The target is a putative restriction endonuclease domain-containing protein from Bacteroidota.

Target sequence: MSTTVALSEYEIERGKPMPDKNHAFIQENLLFLIKLMYREKYRVLPEVNLDLPVRERIPDLAIYPMMKFVPDENEIRMKQAPLCAIEILSAKQDLSELMTKRAEYFTGGVLSYWLVLPALYTIYVFSSPTEYQIFSGKDKLYDAKLDIELNLEEVFQ

Starting binder sequence: SDDEFFEEAKPVLDENEQFRALYESFSDQDEFLEYVREFVREAGLSLDEIRLLLEANSFGTYLFPFMLLKYDGIDTEDLVKEVRERVEKLSQ

Predicted starting complex, target first:
């Protein structure tokens, strides 16, 4: 029925809309594929809070250099910037939030930023705030900064 | 006029499932449609050219970088040239 009420606790805490079914499919696939292929080099962390210079952000996925689980070294807010932040578009996205995240992540120190648009079967891989490559459909995605290759057919299923 | 043309373009866009899904992803759909209007105008797209790009899954793919550049106040001329080149190839 009506879904136009005040922001949910999730949306307030995370500064982004609720994930939808498409978002969930893509997040699971990306996490699985990157972990499967690159787990010796990278640690992929979902939903971590980044203490960026402009504001706190919680990317859908954050790619770090490989790190082991050490419970005594817990961080509520990650002090180290990830190598890559990944954002997946979901329903009811605010345009200004979507458009400003790119610069915020790079100011925070990421090497690359992936913006995933499920409806377009497309991932934009940014290597700077203004430089990007487009990967769509059944392309092989390549992130030159991280030396990561993914088959988009495996992502958009 | 540009307004009249865009009113004719909207049904063409709305028939495409990927465009509808993208359109429905934004909380301010009127704002999104204004970017679409600007994209169509600046790229000089006819209705047939819009159909070609939609069929090739290229309309939304180029629309989004266009929105980024416009939002940041960056010149869109190079992107528009890419769109025109894509349309020319699809027309052959």
């Amino acid at each position: 029925m009506s879904t136009t009420v005040a922001l949910s606790e999730y949306e307030i805490e995370r500064g982004k809309p609720m994930p939808d079914k498409n978002h969930a499919f893509i997040q699971e696939n990306l996490l699985f594929l990157i972990k499967l292929m690159y787990r010796e080099k990278y640690r992929v962390l979902p939903e971590v809070n980044l203490d960026l210079p402009v504001r706190e952000r919680i990317p859908d996925l954050a790619i770090y250099p490989m790190m082991k689980f050490v419970p005594d070294e817990n961080e509520i807010r990650m002090k180290q910037a990830p190598l890559c932040a990944i954002e997946i578009l979901s329903a009811k996205q605010d345009l200004s939030e979507l458009m400003t995240k790119r610069a915020e992540y790079f100011t925070g120190g990421v090497l690359s930023y992936w913006l995933v648009l499920p409806a377009l079967y497309t991932i934009y891989v940014f290597s700077s705030p203004t430089e990007y490559q487009i990967f769509s459909g059944k392309d092989k995605l390549y992130d030159a900064k991280l030396d990561i290759e993914l088959n988009l057919e495996e992502v958009f299923q | 006029s540009d307004d009249e043309f865009f009113e004719e373009a909207k049904p063409v866009l709305d028939e495409n499932e990927q465009f509808r899904a993208l359109y429905e992803s934004f909380s301010d759909q009127d704002e999104f449609l204004e970017y679409v209007r600007e994209f169509v105008r600046e790229a000089g797209l006819s209705l047939d050219e819009i159909r070609l790009l939609l069929e090739a899954n290229s309309f939304g793919t180029y629309l989004f970088p266009f929105m980024l550049l416009k939002y940041d106040g960056i010149d869109t001329e190079d992107l528009v040239k890419e769109v025109r080149e894509r349309v020319e190839k699809l027309s052959q």

All structures and binding effects described here are predicted by computation, not measured in a laboratory.

If p.Glu24Asn and p.Ser25Asp are tested together, the design should come out level with the starting binder, which is the current lead. Both positions lie in the binder's second helix, and residue 24 only grazes the target's Lys92 in either form. Asp25 keeps serine's contact with target Leu89 and its backbone hydrogen bonds to Lys92 and Gln93. It also reaches Ala91, but brings a negative charge near the target's Asp20. Main-chain bonds need no particular side chain, which may explain the tolerance. Neither change is kept.

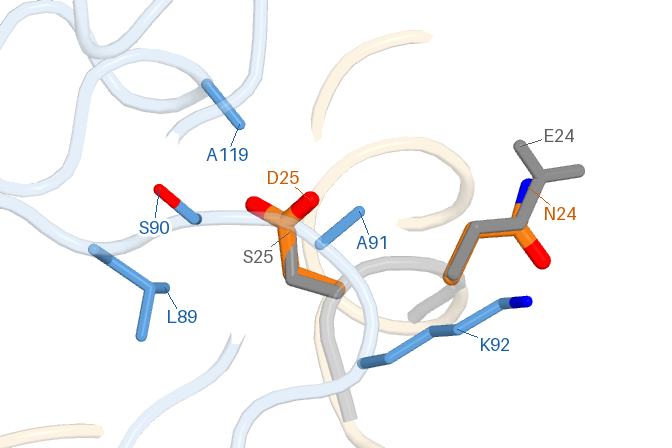
The changes p.Ser25Asp and p.Glu24Asn beside target Leu89, Ala91 and Lys92, with old side chains in gray, new ones in orange and target residues in blue. Throughout, dashed lines are the polar contacts of just the one model drawn; the text goes by what most predictions agree on, which may be fewer bonds.

Against the current lead, the p.Phe26Ser variant loses on predicted affinity. From a binder loop, Phe26 rests against the target's Gln93, Leu95 and Leu98, whereas serine merely brushes Gln93. The binder's Ser25 also loses Leu89, and its Glu31 loses Leu95. A small polar group seems unable to replace a ring covering these leucines, so Phe26 stays.

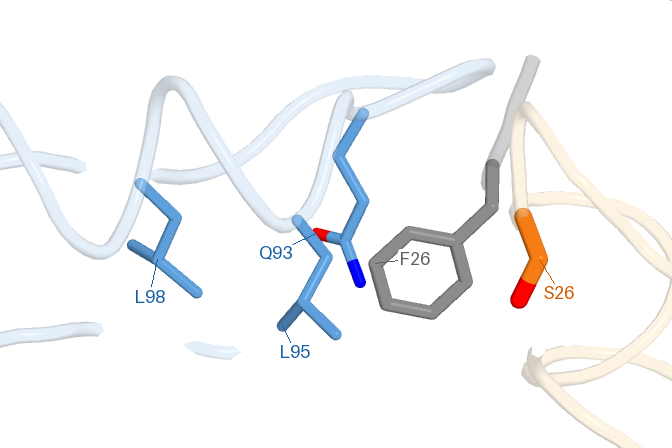
The change p.Phe26Ser with target Gln93, Leu95 and Leu98.

With the substitution set p.Glu31Lys and p.Leu68Ile, the design is predicted to match the current lead. Residue 31, in the third helix, leans on target Leu95 with either charge, suggesting that the carbon portion of its side chain does the work. In the fifth helix, Ile68 meets target Met99 and Phe126 just as leucine does. The lead is unchanged.

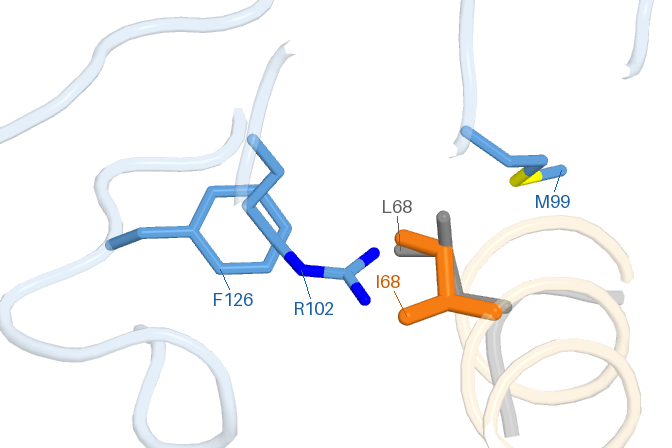
The change p.Leu68Ile with target Met99, Arg102 and Phe126.

Placing p.Leu22Phe and p.Glu24Asn in the binder likely makes it a better binder than the current lead, according to the model. Leu22, in the second helix, touches only target Leu120, while the larger phenylalanine also reaches Leu89 and Leu117. Asn24 remains at the fringe of Lys92. Elsewhere, binder Ala21 gains target Ala119, and binder Thr61 trades Ile134 for Thr122. Fuller coverage of the leucine cluster is a plausible cause, although p.Leu22Phe is not tested alone. Both changes go forward in the new lead.

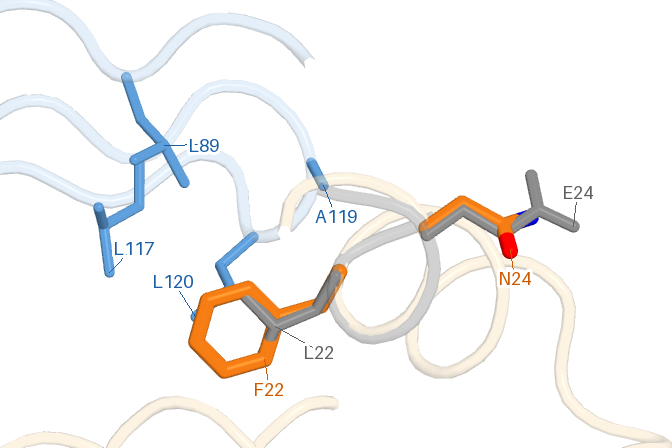
The changes p.Leu22Phe and p.Glu24Asn with target Leu89, Leu117, Ala119 and Leu120.

If the binder takes on p.Phe22Tyr and p.Leu68Asn, its predicted engagement with the target is severely impaired. Tyr22 touches the same leucines as phenylalanine, but carries a hydroxyl into nonpolar surroundings. Asn68 keeps target Met99 and forms hydrogen bonds with Arg102, yet gives up Phe126. Binder Ser27 also loses a hydrogen bond to the Gln93 backbone. Polar groups must shed water to enter a hydrophobic patch, and either change could incur that cost. Both are discarded.

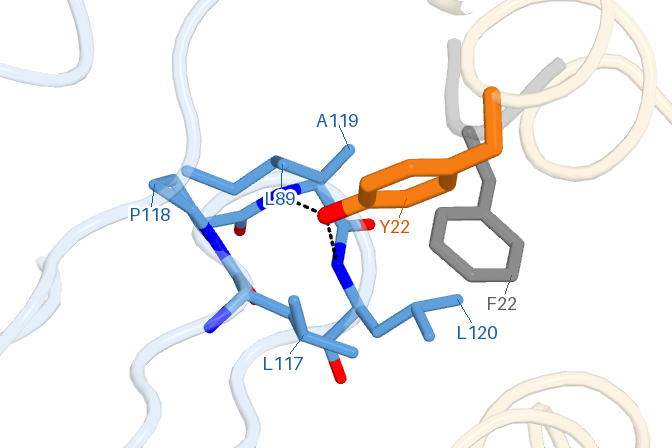
The change p.Phe22Tyr with target Leu89, Leu117 and Leu120.

Introduce p.Tyr71Phe and p.Asp72Tyr, and what you get is a steep decline in predicted binding. In the current lead's fifth helix, Tyr71 lies against target Ser96, Met99 and Thr100, and Asp72 forms a salt bridge with Arg102. The variant cannot be placed reliably on the target, so its contacts are unknown. Replacing the carboxylate with a bulky ring rules out the salt bridge, but the missing hydroxyl at 71 may matter too. The lead stands.

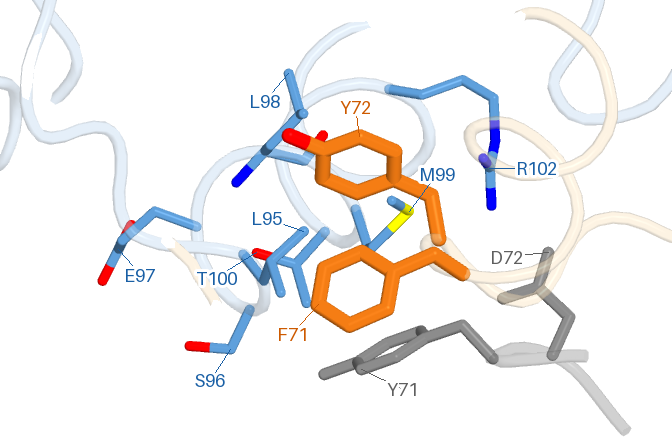
The changes p.Tyr71Phe and p.Asp72Tyr, laid onto the earlier design's pose, near target Ser96, Met99, Thr100 and Arg102.

A design combining p.Ser25Asp, p.Ser46Thr, p.Ala56Glu and p.Thr61Ile should come out ahead of the current lead in predicted binding. Asp25 keeps serine's contacts and again sits near target Asp20. Residues 46, in a loop, and 56, in the fourth helix, have no lasting target contact before or after. In the fifth helix, Ile61 preserves the backbone hydrogen bond to target Tyr124 and rests on Ile134 instead of Thr122. That nonpolar pairing could help, but the contacts do not single out a cause. All four changes enter the new lead.

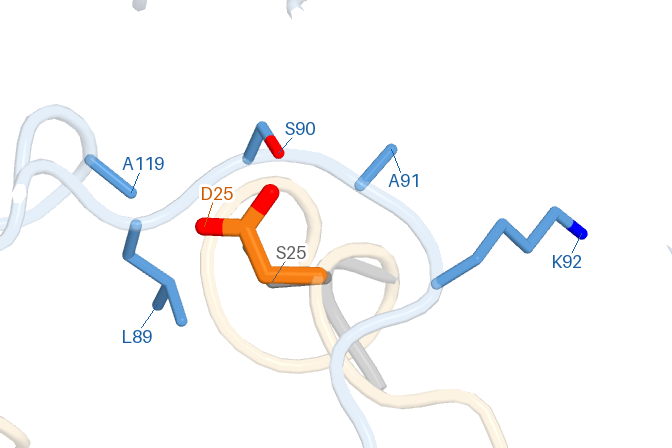
The change p.Ser25Asp with target Leu89, Ala91 and Lys92.

Against the current lead, the p.Pro65Asn variant wins on predicted affinity. Pro65, in the fifth helix, touches the target's Tyr124 and Tyr132. Asparagine lets go of Tyr132 but stays against Tyr124 and adds a hydrogen bond to it. The surroundings adjust: binder Leu68 gains Tyr124, Phe22 exchanges Leu117 for Ala119, Phe26 loses Leu98, and Gln18 loses a hydrogen bond to the Ala119 backbone. The amide probably suits Tyr124 by offering both a polar partner and a surface to lean on, and removing proline may also ease the helix. This design becomes the lead.

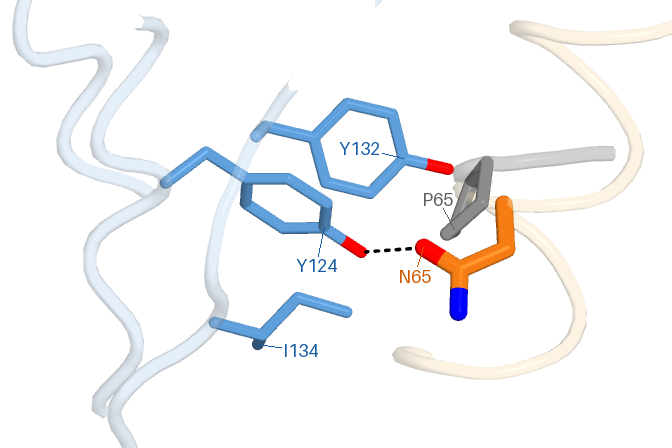
The change p.Pro65Asn with target Tyr124, Tyr132 and Ile134.

With the substitution p.Asp25Ala, the design is expected to match the current lead. Alanine removes the like-charge pairing with target Asp20 while retaining Leu89 and the backbone bonds to Lys92 and Gln93, and binder Phe22 picks up Leu89. The repulsion apparently costs little. Asp25 remains.

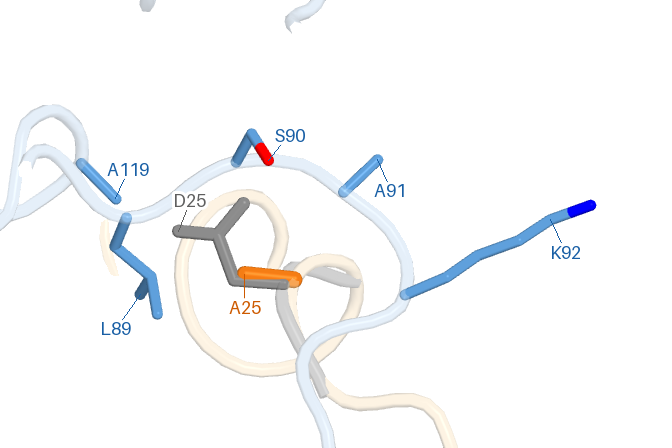
The change p.Asp25Ala with target Leu89, Ala91 and Lys92.

With p.Ser27Glu and p.Gly60Tyr in place, the prediction is for a poorer binder than the current lead. In the loop, Glu27 keeps target Lys92 and the main-chain pairing with Gln93, but lacks the serine side chain's hydrogen bond to the Gln93 backbone. In the fifth helix, Tyr60 settles against target Leu120, which glycine hardly reaches. Other binder residues gain contacts, though Asn65 no longer rests on Tyr124. The lost interactions may outweigh the added ones, but the two changes cannot be separated. Neither is kept.

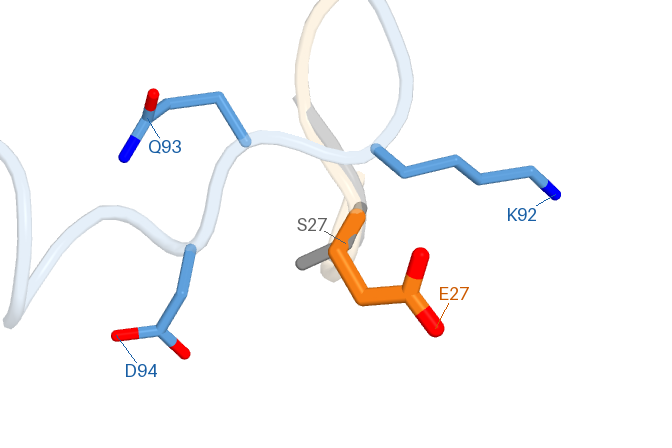
The change p.Ser27Glu with target Lys92, Gln93 and Asp94.

If the binder takes on p.Phe26Ser, p.Asn65Ser, p.Leu68Phe and p.Tyr71Thr, its modelled engagement with the target is greatly impaired. Ser26 abandons target Leu95 and makes a backbone hydrogen bond to Lys92. Ser65 hydrogen-bonds to Tyr124 without nestling against it, Phe68 loses Tyr124, and Thr71 keeps Met99 but loses Ser96. The earlier result for p.Phe26Ser alone suggests it contributes, and thinner packing along the fifth helix may add to the damage. The set is dropped.

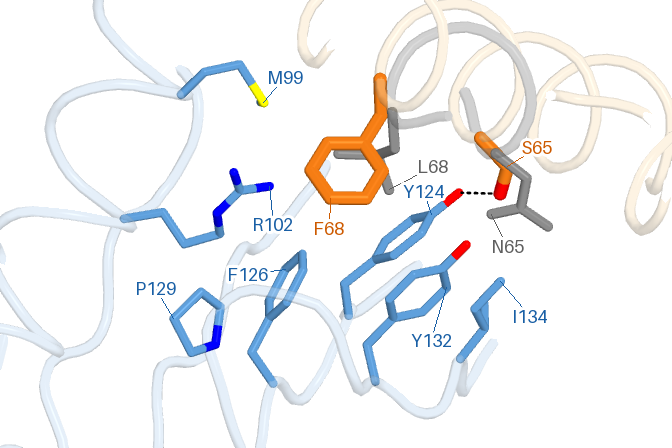
The changes p.Leu68Phe and p.Asn65Ser with target Met99, Arg102, Tyr124, Phe126 and Tyr132.

Introduce p.Asp25Arg and the computed result is a decline in binding. Arginine turns the repulsion with target Asp20 into a salt bridge, and both touches Ser90 and hydrogen-bonds to its backbone. However, the main-chain bond to Lys92 disappears, and binder Ala21 loses Ala119. Serine, aspartate and alanine all preserve that bond, so the long side chain may be displacing a backbone pairing worth more than the salt bridge. The lead keeps Asp25.

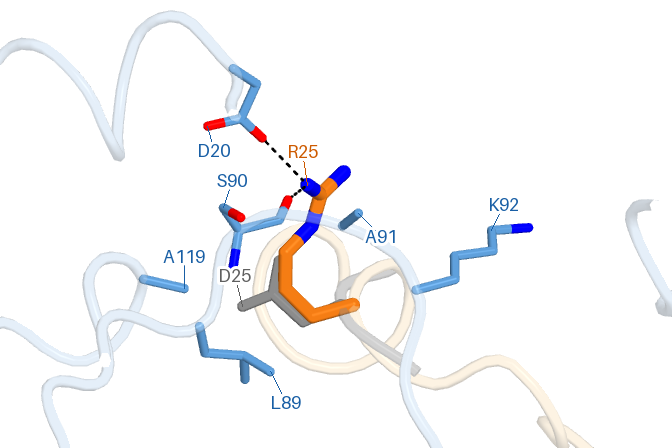
The change p.Asp25Arg with target Asp20, Leu89, Ser90 and Lys92.

If p.Asn65Val is tested, it should come out far behind the current lead in predicted binding. Valine still touches target Tyr124, but its side chain cannot hydrogen-bond. The binder shifts on the target, with Ala21 and Phe22 losing Ala119 and Leu68 losing Arg102. Proline also lacks that bond, so valine's branched shape, which helices accommodate poorly, may be a further handicap. Asn65 stays.

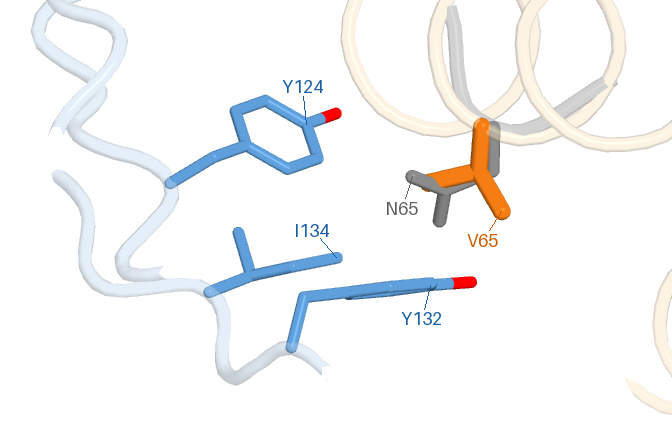
The change p.Asn65Val with target Tyr124, Tyr132 and Ile134.

Against the current lead, the variant with p.Tyr23Leu and p.Asp25Ser ties on predicted affinity. Residue 23, in the second helix, makes no persistent target contact in either form. Ser25 removes the charge near target Asp20 and keeps Leu89 and the backbone bonds, consistent with a site that accepts various small residues. The lead is retained.

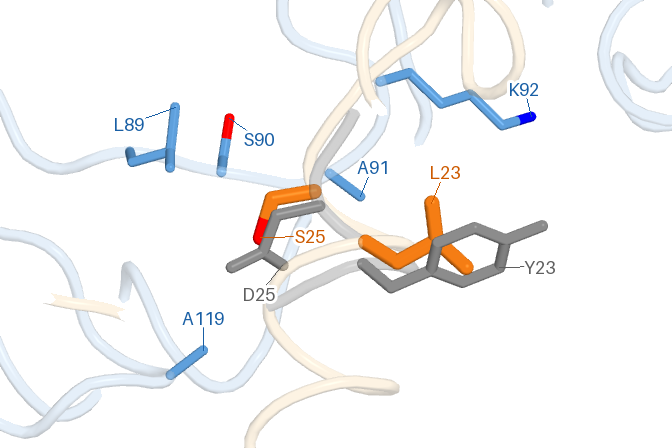
The changes p.Asp25Ser and p.Tyr23Leu with target Leu89, Ala91 and Lys92.

With the substitution set p.Asp25Ser, p.Ser58Lys, p.Leu68Ile and p.Ile74Glu, the design is predicted to match the current lead. Ser25 behaves as before, and residue 58, in the fifth helix, stays clear of the target. Ile68 holds target Met99, Tyr124 and Tyr132 but loses Arg102 and Phe126. Glu74, in a loop, gives up isoleucine's contact with Thr130. These losses seem either minor or offset by the other changes, and the set is not adopted.

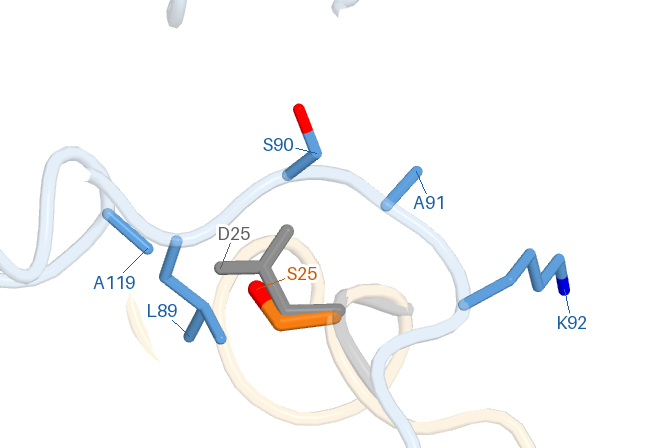
The change p.Asp25Ser with target Leu89, Ala91 and Lys92.

The best design overall is the lead established by p.Pro65Asn, which also carries p.Leu22Phe, p.Glu24Asn, p.Ser25Asp, p.Ser46Thr, p.Ala56Glu and p.Thr61Ile. It is predicted to bind far better than the starting binder, with a confidently modelled interface.

Final binder sequence: SDDEFFEEAKPVLDENEQFRAFYNDFSDQDEFLEYVREFVREAGLTLDEIRLLLEENSFGIYLFNFMLLKYDGIDTEDLVKEVRERVEKLSQ

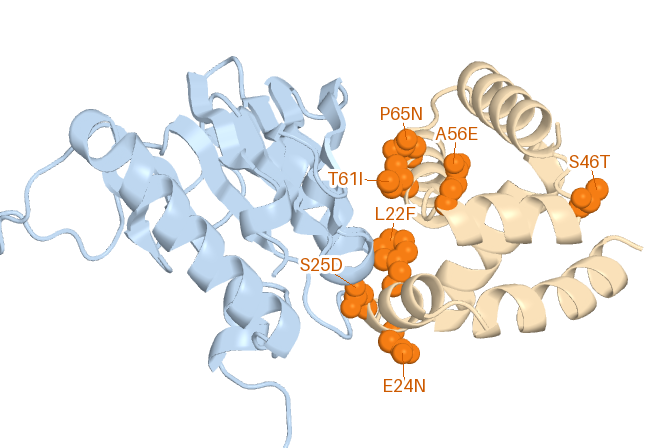
The whole final complex, with the target in pale blue, the binder in pale orange and side chains that differ from the start as orange spheres.

For this target, the predictions favor nonpolar coverage secured by well-placed polar bonds. On one side of the interface, they favor phenylalanine at binder position 22, by target Ala119 and Leu120, and at 26, against Leu95. A small residue at 25 and serine at 27 go with intact backbone bonding to Lys92 and Gln93.

Along the binder's fifth helix, the favored design sets Ile61 against target Ile134 and Asn65 against Tyr124, with leucine at 68 over Met99 and the nearby aromatic rings, where isoleucine is also tolerated. It retains Tyr71 by Met99 and Asp72 opposite Arg102, as well as the unvaried Phe64, which spans Leu98, Met99, Leu115, Leu117 and Tyr124.

The predictions argue against arginine at binder position 25, serine at 26 and valine at 65. Less certainly, since these changes come in combinations, they discourage added polarity at 22 and 68, glutamate at 27, tyrosine at 60, and replacing Tyr71 and Asp72. An extra hydrogen bond or salt bridge is not favored when it comes at the expense of nonpolar packing or main-chain pairing.